Substitutions in a nanobody against a putative phage metallopeptidase

A phenylalanine on a loop of the target, a putative phage metallopeptidase domain-containing protein, lay at the centre of the site covered by this nanobody. Lysines stood close by on either side, and a second phenylalanine lay a little earlier in the chain. All structures and outcomes here were computed rather than measured, with each effect judged by comparing modelled interfaces.

Target sequence: MANDDERRPYPPVNFIASDNWQPYTRLIPANEVHEWVSRQILSDTGSIHNPDHEHLLEADLCFMWASDSFAKKGRHVLGQAEQVMLRAGGWQKARMEQQMHEWFGRIPKFIITLAADYCSQCSDLEFCALVEHELYHIAQATDDFGAPKFNKETGQPVLTLRDHDVEEFIGVVRRYGASKEVQELVDAANAPAEVAHIDIARSCGTCMLKLA

Starting nanobody: EVQLLESGGGEVQPGGSLRLSCAASGFPSFPLVLSWYRQAPGKQREWVSTIRGDGLTYYAESVKGRFTISRDNAKNTLYLQMSSLRAEDTAVYYCAKSDWDYDDDSDDPSEDAYWGQGTLVTVKP

Backbone model:
Amino acid sequence: MANDDERRPYPPVNFIASDNWQPYTRLIPANEVHEWVSRQILSDTGSIHNPDHEHLLEADLCFMWASDSFAKKGRHVLGQAEQVMLRAGGWQKARMEQQMHEWFGRIPKFIITLAADYCSQCSDLEFCALVEHELYHIAQATDDFGAPKFNKETGQPVLTLRDHDVEEFIGVVRRYGASKEVQELVDAANAPAEVAHIDIARSCGTCMLKLA
Amino acid sequence: EVQLLESGGGEVQPGGSLRLSCAASGFPSFPLVLSWYRQAPGKQREWVSTIRGDGLTYYAESVKGRFTISRDNAKNTLYLQMSSLRAEDTAVYYCAKSDWDYDDDSDDPSEDAYWGQGTLVTVKP
Repeated sequence: MANDDERRPYPPVNFIASDNWQPYTRLIPANEVHEWVSRQILSDTGSIHNPDHEHLLEADLCFMWASDSFAKKGRHVLGQAEQVMLRAGGWQKARMEQQMHEWFGRIPKFIITLAADYCSQCSDLEFCALVEHELYHIAQATDDFGAPKFNKETGQPVLTLRDHDVEEFIGVVRRYGASKEVQELVDAANAPAEVAHIDIARSCGTCMLKLA
Repeated sequence: EVQLLESGGGEVQPGGSLRLSCAASGFPSFPLVLSWYRQAPGKQREWVSTIRGDGLTYYAESVKGRFTISRDNAKNTLYLQMSSLRAEDTAVYYCAKSDWDYDDDSDDPSEDAYWGQGTLVTVKP
């Protein structure tokens, strides 16, 4: 219970300090996030363990802090999961490869990037939800019949990015009612949350007396 | 020549048990990833279970807790132990090599897949 690595990860203080501001977004590896995710979410002994992510236990996945969020389609992006694709040639590709090796010691298959300005200020609940949201974007690929795919040389799960369960306009729902997928989301929202506040506190290193 | 041969199908009462076998021959080595699929009359073929060479197993939700996949690498044989059988389990059961090449830009799963002829399982009403 009481040890130095119980707290959820926070961005380094110097990374987000206002006197270190730059006119461009800075990026640094966040291996402490990977370690926390492995311990709290992926491990079956974690306080907020979710078996939906079993395919990620040995995934080639790295985490990063970004100094700033950015806007996309009028919304702030606070986290992003991406598959690493080095689709450049010549020295542009060499720079990308060198940077990956300098950050991670390898070229990872996937990167999850979290906005440090948001994560330094958000609640423990908001942090857990953001991280798990990004984990859900990395799914095991399936064949046409629903079988999980595995790499034939290593036997490891084949991973792919997936989009959200539902994408729909509120105006359409208001005019015509909920589709099956929208109704499933509504049903989930109306049910009690599966993760209790006490489990979030344990995963983030918050004393139970603080929550009372 | 490479062959996968299913056997062990038959008629069984609801709640009964049945063990399917899949004998592999002609392969340079027993496939790393093997799966069972099934096709009920009038339905699309669906995945049932997968086993990796290291022994890790995976199950479709509809069969989890009732079916057990296993392999005997010395005999080059894949098994499916079915228990608590229900009418909806009636189908032709197929085994297949289901390896994929992750680094291949072509997402064509069937190129390395080998299907058996299937074995019929009938769960009587």

Numbering is sequential along each chain, not by an antibody scheme. In the starting model, target Phe150 rested against nanobody Val33 in CDR1 and Thr50, Arg52 and Tyr58 in CDR2. Target Phe145 met the framework residues Tyr37, Arg45, Trp47 and Trp115, while CDR3 reached target Lys109, Lys149 and Lys152. Each step was made on the parent sequence, meaning the best design up to that point, and compared with it.

The first step, D101E in CDR3, left predicted affinity about the same. Aspartate had rested against target Lys152, and the longer glutamate formed a salt bridge with it. Charge pairs at a surface often gain little because both partners must give up some water, which may have applied here. The parent sequence was retained.

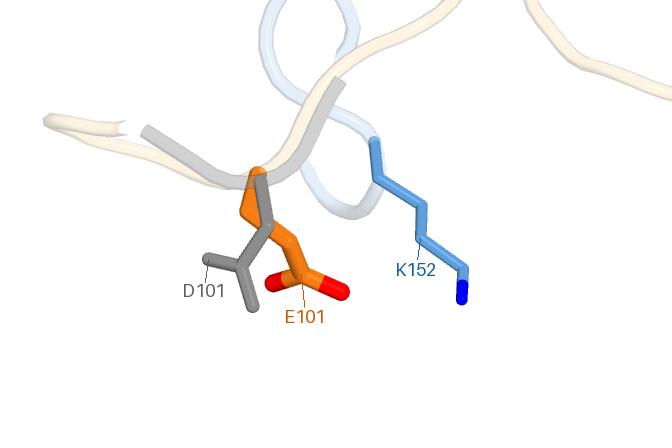
D101E is shown beside target Lys152, with the old side chain in gray, the new one in orange and the target in blue. Each close-up shows one of several predicted models, with close polar atoms joined by dashes; only those that persist from model to model count as bonds in the text.

With R52F in CDR2 and Y102P in CDR3, predicted affinity fell. Arg52 had lain against target Phe150 and hydrogen-bonded to the Gly155 backbone, while Tyr102 had contacted target Lys109, Asn151 and Val158. The variant could not be placed reliably on the target, so its contacts were unknown. Proline restricts a loop's backbone and phenylalanine cannot supply arginine's hydrogen bond, so either substitution could have contributed. Both were dropped.

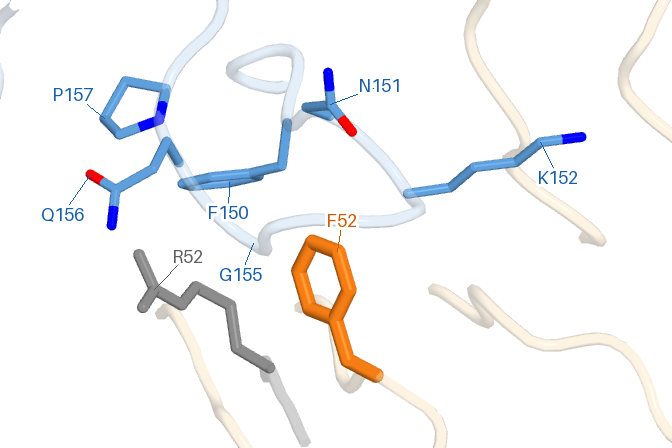
R52F is shown with target Phe150, Gly155 and neighbouring loop residues.

W100D in CDR3 made no appreciable difference to predicted affinity. Tryptophan had leaned on target Asp143 and Lys149, with backbone hydrogen bonds to Phe150 and Lys152. Aspartate merely rested against target Lys152, which nanobody Asp99 no longer touched. The contacts did not explain why these losses cost so little, and the substitution was not adopted.

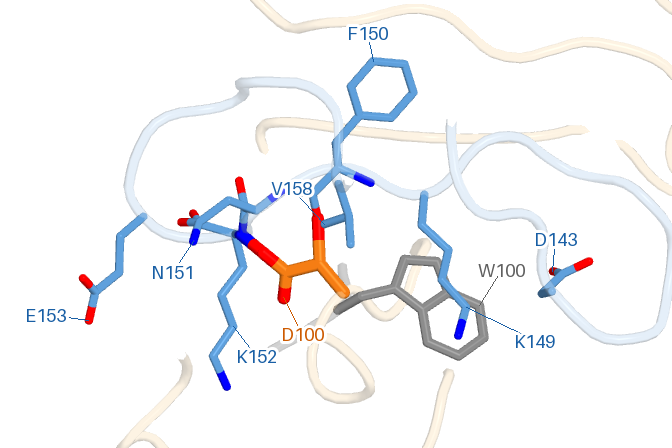
W100D is shown among target residues including Asp143, Lys149, Phe150 and Lys152.

Predicted affinity rose with L56R in CDR2. Leucine had made no consistent contact, whereas arginine grazed target Glu54 and Glu58. Elsewhere, nanobody Asp101 lost its contact with target Lys152. A positive charge near acidic side chains may have helped, although such light contact was thin evidence. L56R entered the parent sequence.

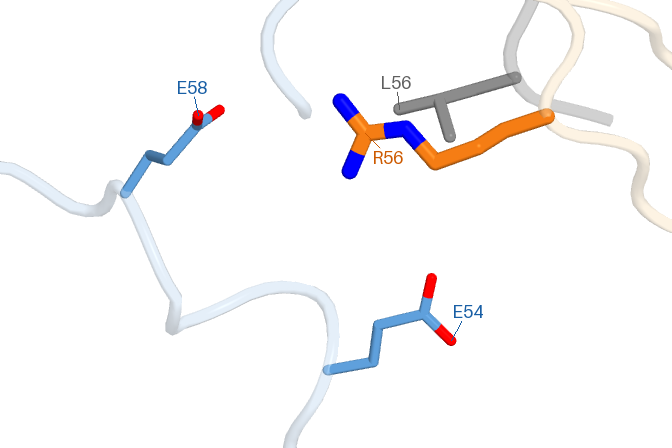
L56R is shown with target Glu54 and Glu58.

Reversing a CDR3 charge with D103R left predicted affinity level. Asp103 had formed a salt bridge with target Lys109 in the starting model, but it had no stable partner in the current parent sequence, and arginine found none either. The charge probably mattered little for that reason, and aspartate stayed.

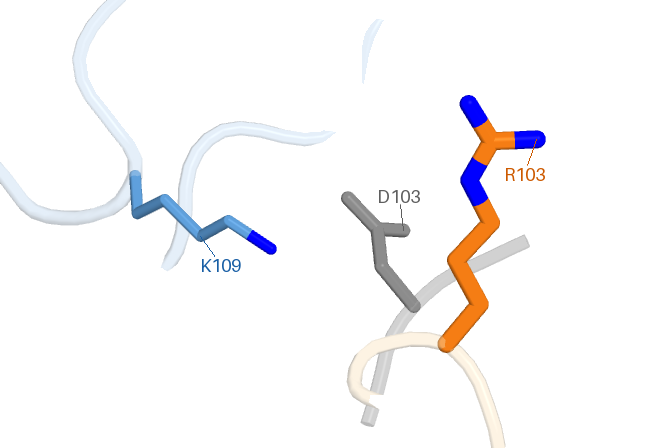
D103R is shown with target Lys109.

The next step paired R52Q with D103N, and predicted affinity fell. Like arginine, Gln52 touched target Phe150 and hydrogen-bonded to the Gly155 backbone, while nanobody position 103 remained without a lasting contact. These contacts offered no explanation for the decline, and neither substitution was kept.

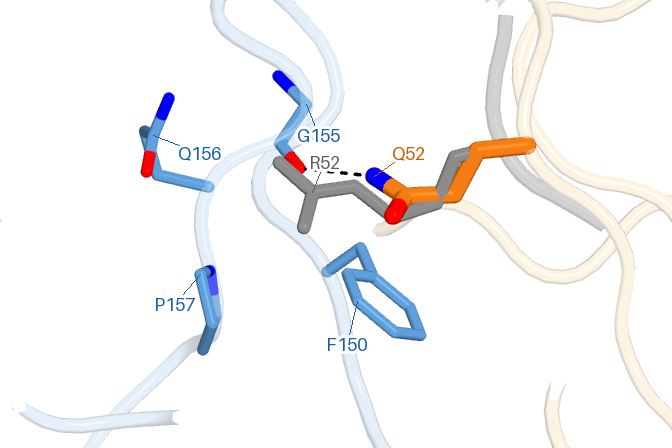
R52Q is shown with target Phe150, Gly155, Gln156 and Pro157.

R52I, made alone, raised predicted affinity. Isoleucine gave up the hydrogen bond to target Gly155 but stayed against Phe150, and the nanobody shifted on the target. Its Arg56 now bonded to the Gly155 backbone, and its Leu32 gained contacts with target Glu153 and Thr154. A compact, branched hydrophobic residue plausibly suited the phenylalanine ring, particularly with a neighbour taking over the polar contact. R52I was carried forward alongside L56R.

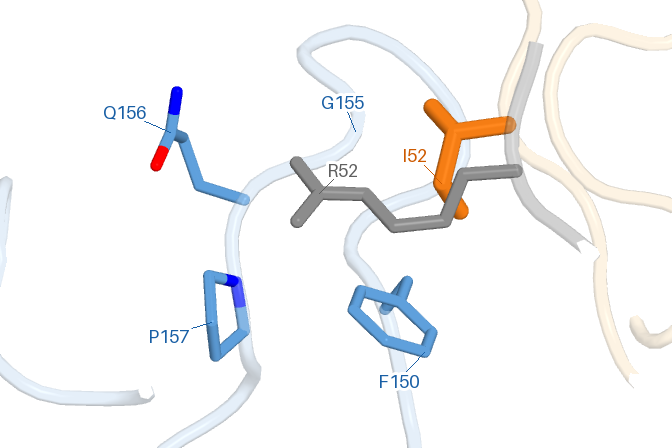
R52I is shown with target Phe150, Gly155, Gln156 and Pro157.

After D108K in CDR3, predicted affinity was essentially unchanged. Aspartate had sat near the like charge of target Asp144. Lysine removed that pairing but made no settled contact of its own, suggesting that any repulsion had been mild. The parent sequence stood.

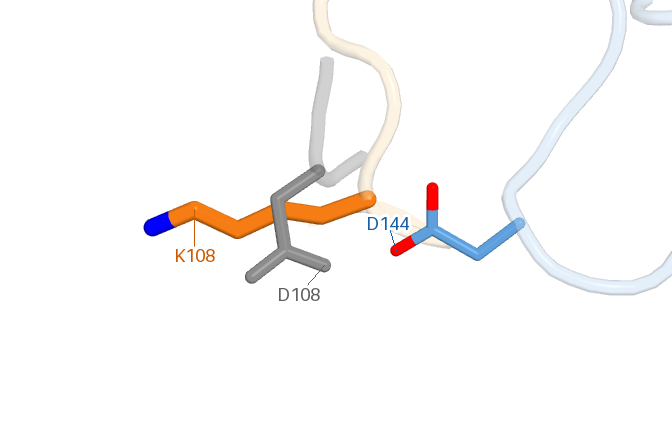
D108K is shown with target Asp144.

Predicted affinity also held steady when D107S and P109L were combined in CDR3. Asp107 had only brushed target Asp144, and serine lost even that, while neither proline nor leucine at position 109 engaged the target. This stretch seemed to contribute little in the current pose, and the pair was set aside.

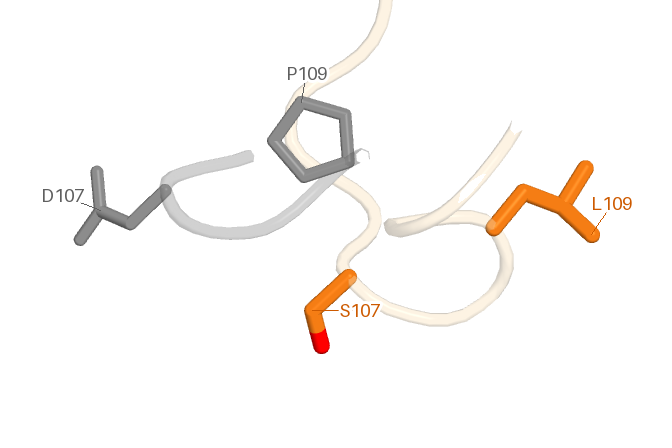
D107S and P109L are shown with the old nanobody laid onto the new pose and no target residue close enough to be drawn.

S98L and W100Y, both in CDR3, together raised predicted affinity. Ser98 had lacked a regular partner, and leucine just reached target Asp143. Tyr100 preserved tryptophan's contact with target Lys149 and its backbone hydrogen bond with Lys152, and it restored the backbone bond with Phe150 that the parent sequence had lacked. Nanobody Ser110 also came to rest against target Lys152. The smaller ring may have let the backbones align better, but the effects of the two substitutions could not be separated. Both joined the parent sequence.

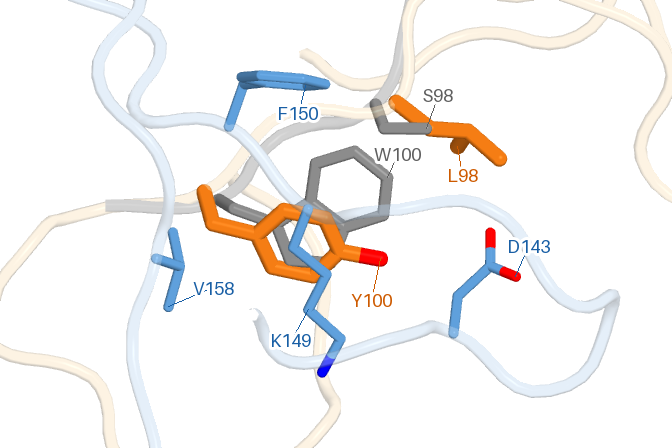
W100Y and S98L are shown with target Asp143, Lys149, Phe150 and Val158.

D112E in CDR3 lowered predicted affinity. Asp112 had formed a salt bridge with target Lys152, whereas glutamate held no stable contact, and nanobody Leu32 parted from target Gly155. Since the charge was unchanged, the extra methylene group probably put the carboxylate out of position. Aspartate was retained.

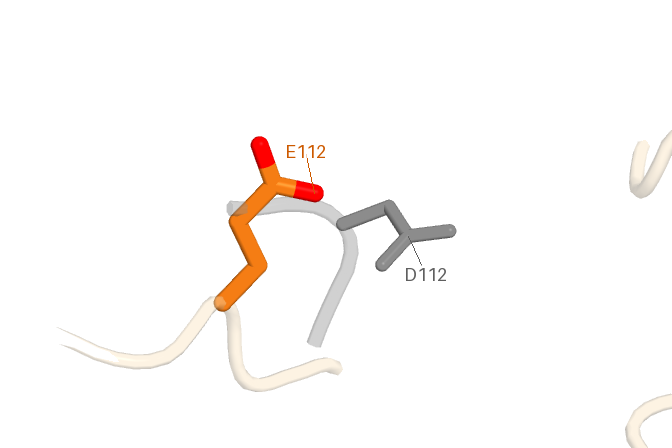
D112E is shown with the old nanobody laid onto the new pose and no target residue near enough to appear.

When Y100F was combined with S106Q in CDR3, predicted affinity fell. Phe100 still touched target Lys149 and bonded to the Lys152 backbone, but its backbone bond with Phe150 was gone. Nanobody position 106 traded a glancing contact with target Lys149 for one with Gln83. Target Lys152 also lost nanobody Ser110 and the Asp112 salt bridge, and target Gly155 lost nanobody Leu32. The tyrosine hydroxyl may have helped to position CDR3, though S106Q could also have disturbed the loop. Neither substitution was adopted.

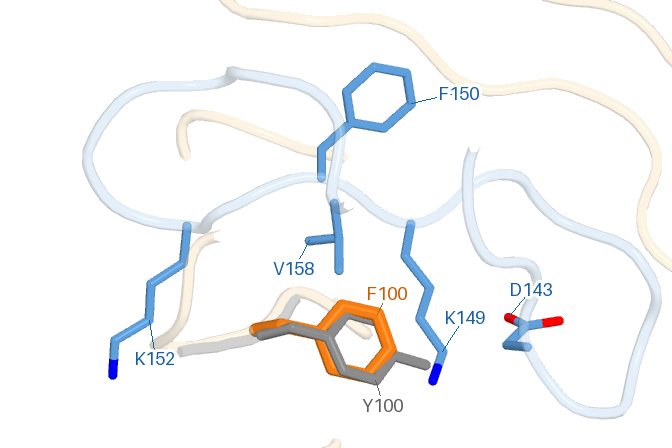
Y100F is shown with target Asp143, Lys149, Phe150, Lys152 and Val158.

Y58W in CDR2, together with D107V in CDR3, brought a large fall in predicted affinity. Tyr58 had rested on target Phe150, and tryptophan kept that contact while reaching Pro148 and Pro157 and hydrogen-bonding to Gln140. Val107 skimmed target Lys149, as aspartate had. Nanobody Val33 gained contact with target Gly155, but Arg56 left that glycine for target Glu54, and nanobody Ser110 came away from target Lys152. The bulkier ring may have won its contacts by unsettling its neighbours, although a cost from D107V could not be excluded. The pair was discarded.

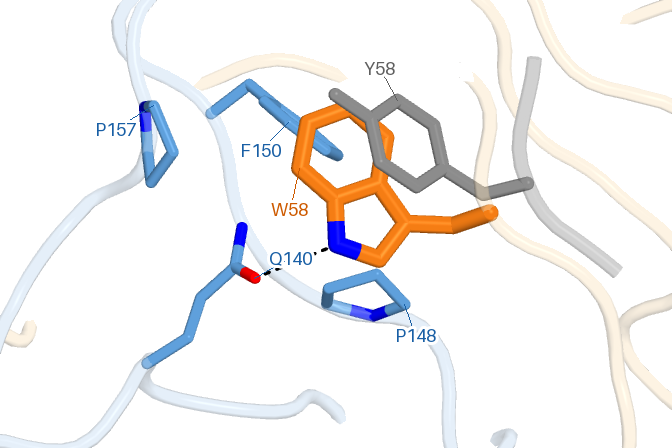
Y58W is shown with target Gln140, Pro148, Phe150 and Pro157.

R56S in CDR2 left predicted affinity roughly where it was. Serine lost arginine's hydrogen bond to the target Gly155 backbone, and nanobody Ser110 lost contact with target Lys152. Arginine had earlier outperformed leucine, but its hydrogen bond appeared dispensable in this background. With nothing gained, Arg56 remained.

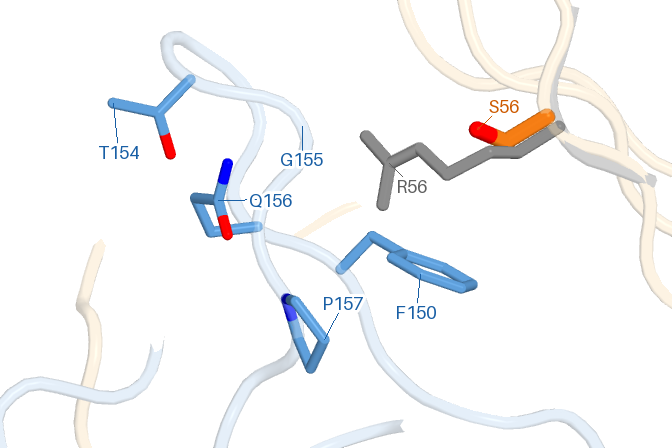
R56S is shown with target Phe150 and the stretch from Thr154 to Pro157.

Predicted affinity fell steeply with Y100M. Methionine kept the contact with target Lys149 and the backbone bond with Lys152, but not the backbone bond with Phe150. Nanobody Leu32 and Ser110 also separated from target Gly155 and Lys152, respectively. This single substitution suggested that tyrosine helped to hold the surrounding interface in place. Because aspartate had replaced tryptophan here without clear cost in the starting design, that sensitivity probably depended on the intervening substitutions. Tyr100 stayed.

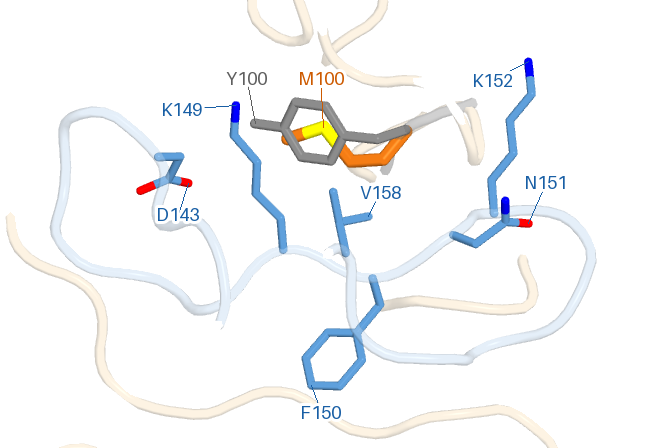
Y100M is shown among target residues including Lys149, Phe150 and Lys152.

With S110D in CDR3, predicted affinity fell. Serine had lain against target Lys152, but aspartate made no lasting contact despite its complementary charge. The nanobody also lost the Asp112 salt bridge to that lysine, the Tyr100 backbone bond to target Phe150 and the Leu32 contact with target Gly155. Another negative charge in an already acidic loop may have changed its shape, and the substitution was rejected.

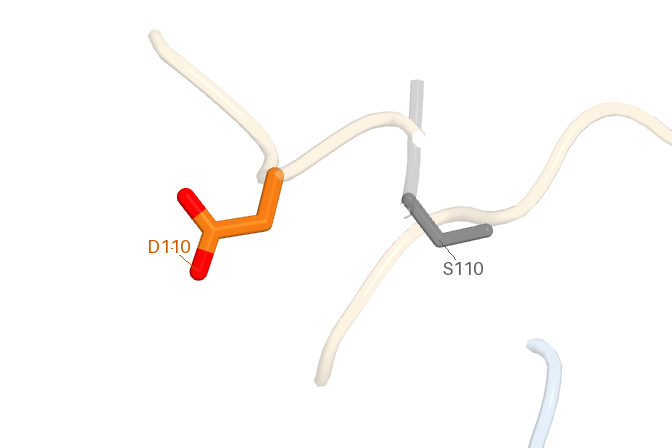
S110D is shown with the old nanobody laid onto the new pose and no target residue within drawing distance.

The best design overall carried R52I, L56R, S98L and W100Y. Its predicted affinity was far above that of the starting nanobody, and its interface was modelled with moderate confidence.

Final nanobody: EVQLLESGGGEVQPGGSLRLSCAASGFPSFPLVLSWYRQAPGKQREWVSTIIGDGRTYYAESVKGRFTISRDNAKNTLYLQMSSLRAEDTAVYYCAKLDYDYDDDSDDPSEDAYWGQGTLVTVKP

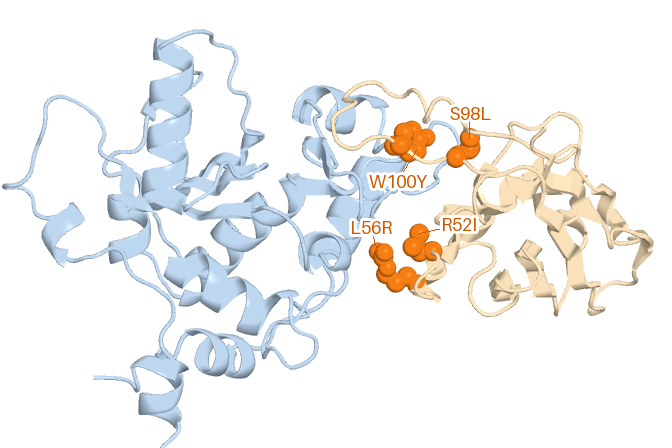
The whole final complex is shown with the target in pale blue, the nanobody in pale orange and the side chains that differ from the start as orange spheres.

The predictions favored a binder that covered both phenylalanines of the target loop. Around target Phe145 lay nanobody Tyr37, Arg45, Trp47 and Trp115, a largely aromatic surface that was never varied. Target Phe150 was best served by a compact hydrophobic Ile52 alongside nanobody Val33, Thr50 and Tyr58. In CDR3, the preferred arrangement had Tyr100, introduced with Leu98, pairing its backbone with target Phe150 and Lys152, while a small neutral Ser110 and a short acidic Asp112 held that lysine. Nanobody position 56 accepted arginine or serine, and D103R, D108K and the D107S and P109L pair made little difference.

The predictions argued against methionine at nanobody position 100, aspartate at 110 and the longer glutamate at 112. Phenylalanine or glutamine at 52, tryptophan at 58, phenylalanine at 100 and proline at 102 also fared poorly, though each was tested only with a second substitution. Overall, the models favored preserving the backbone pairing and the fit around target Phe150 and Lys152 over adding bulk or charge there.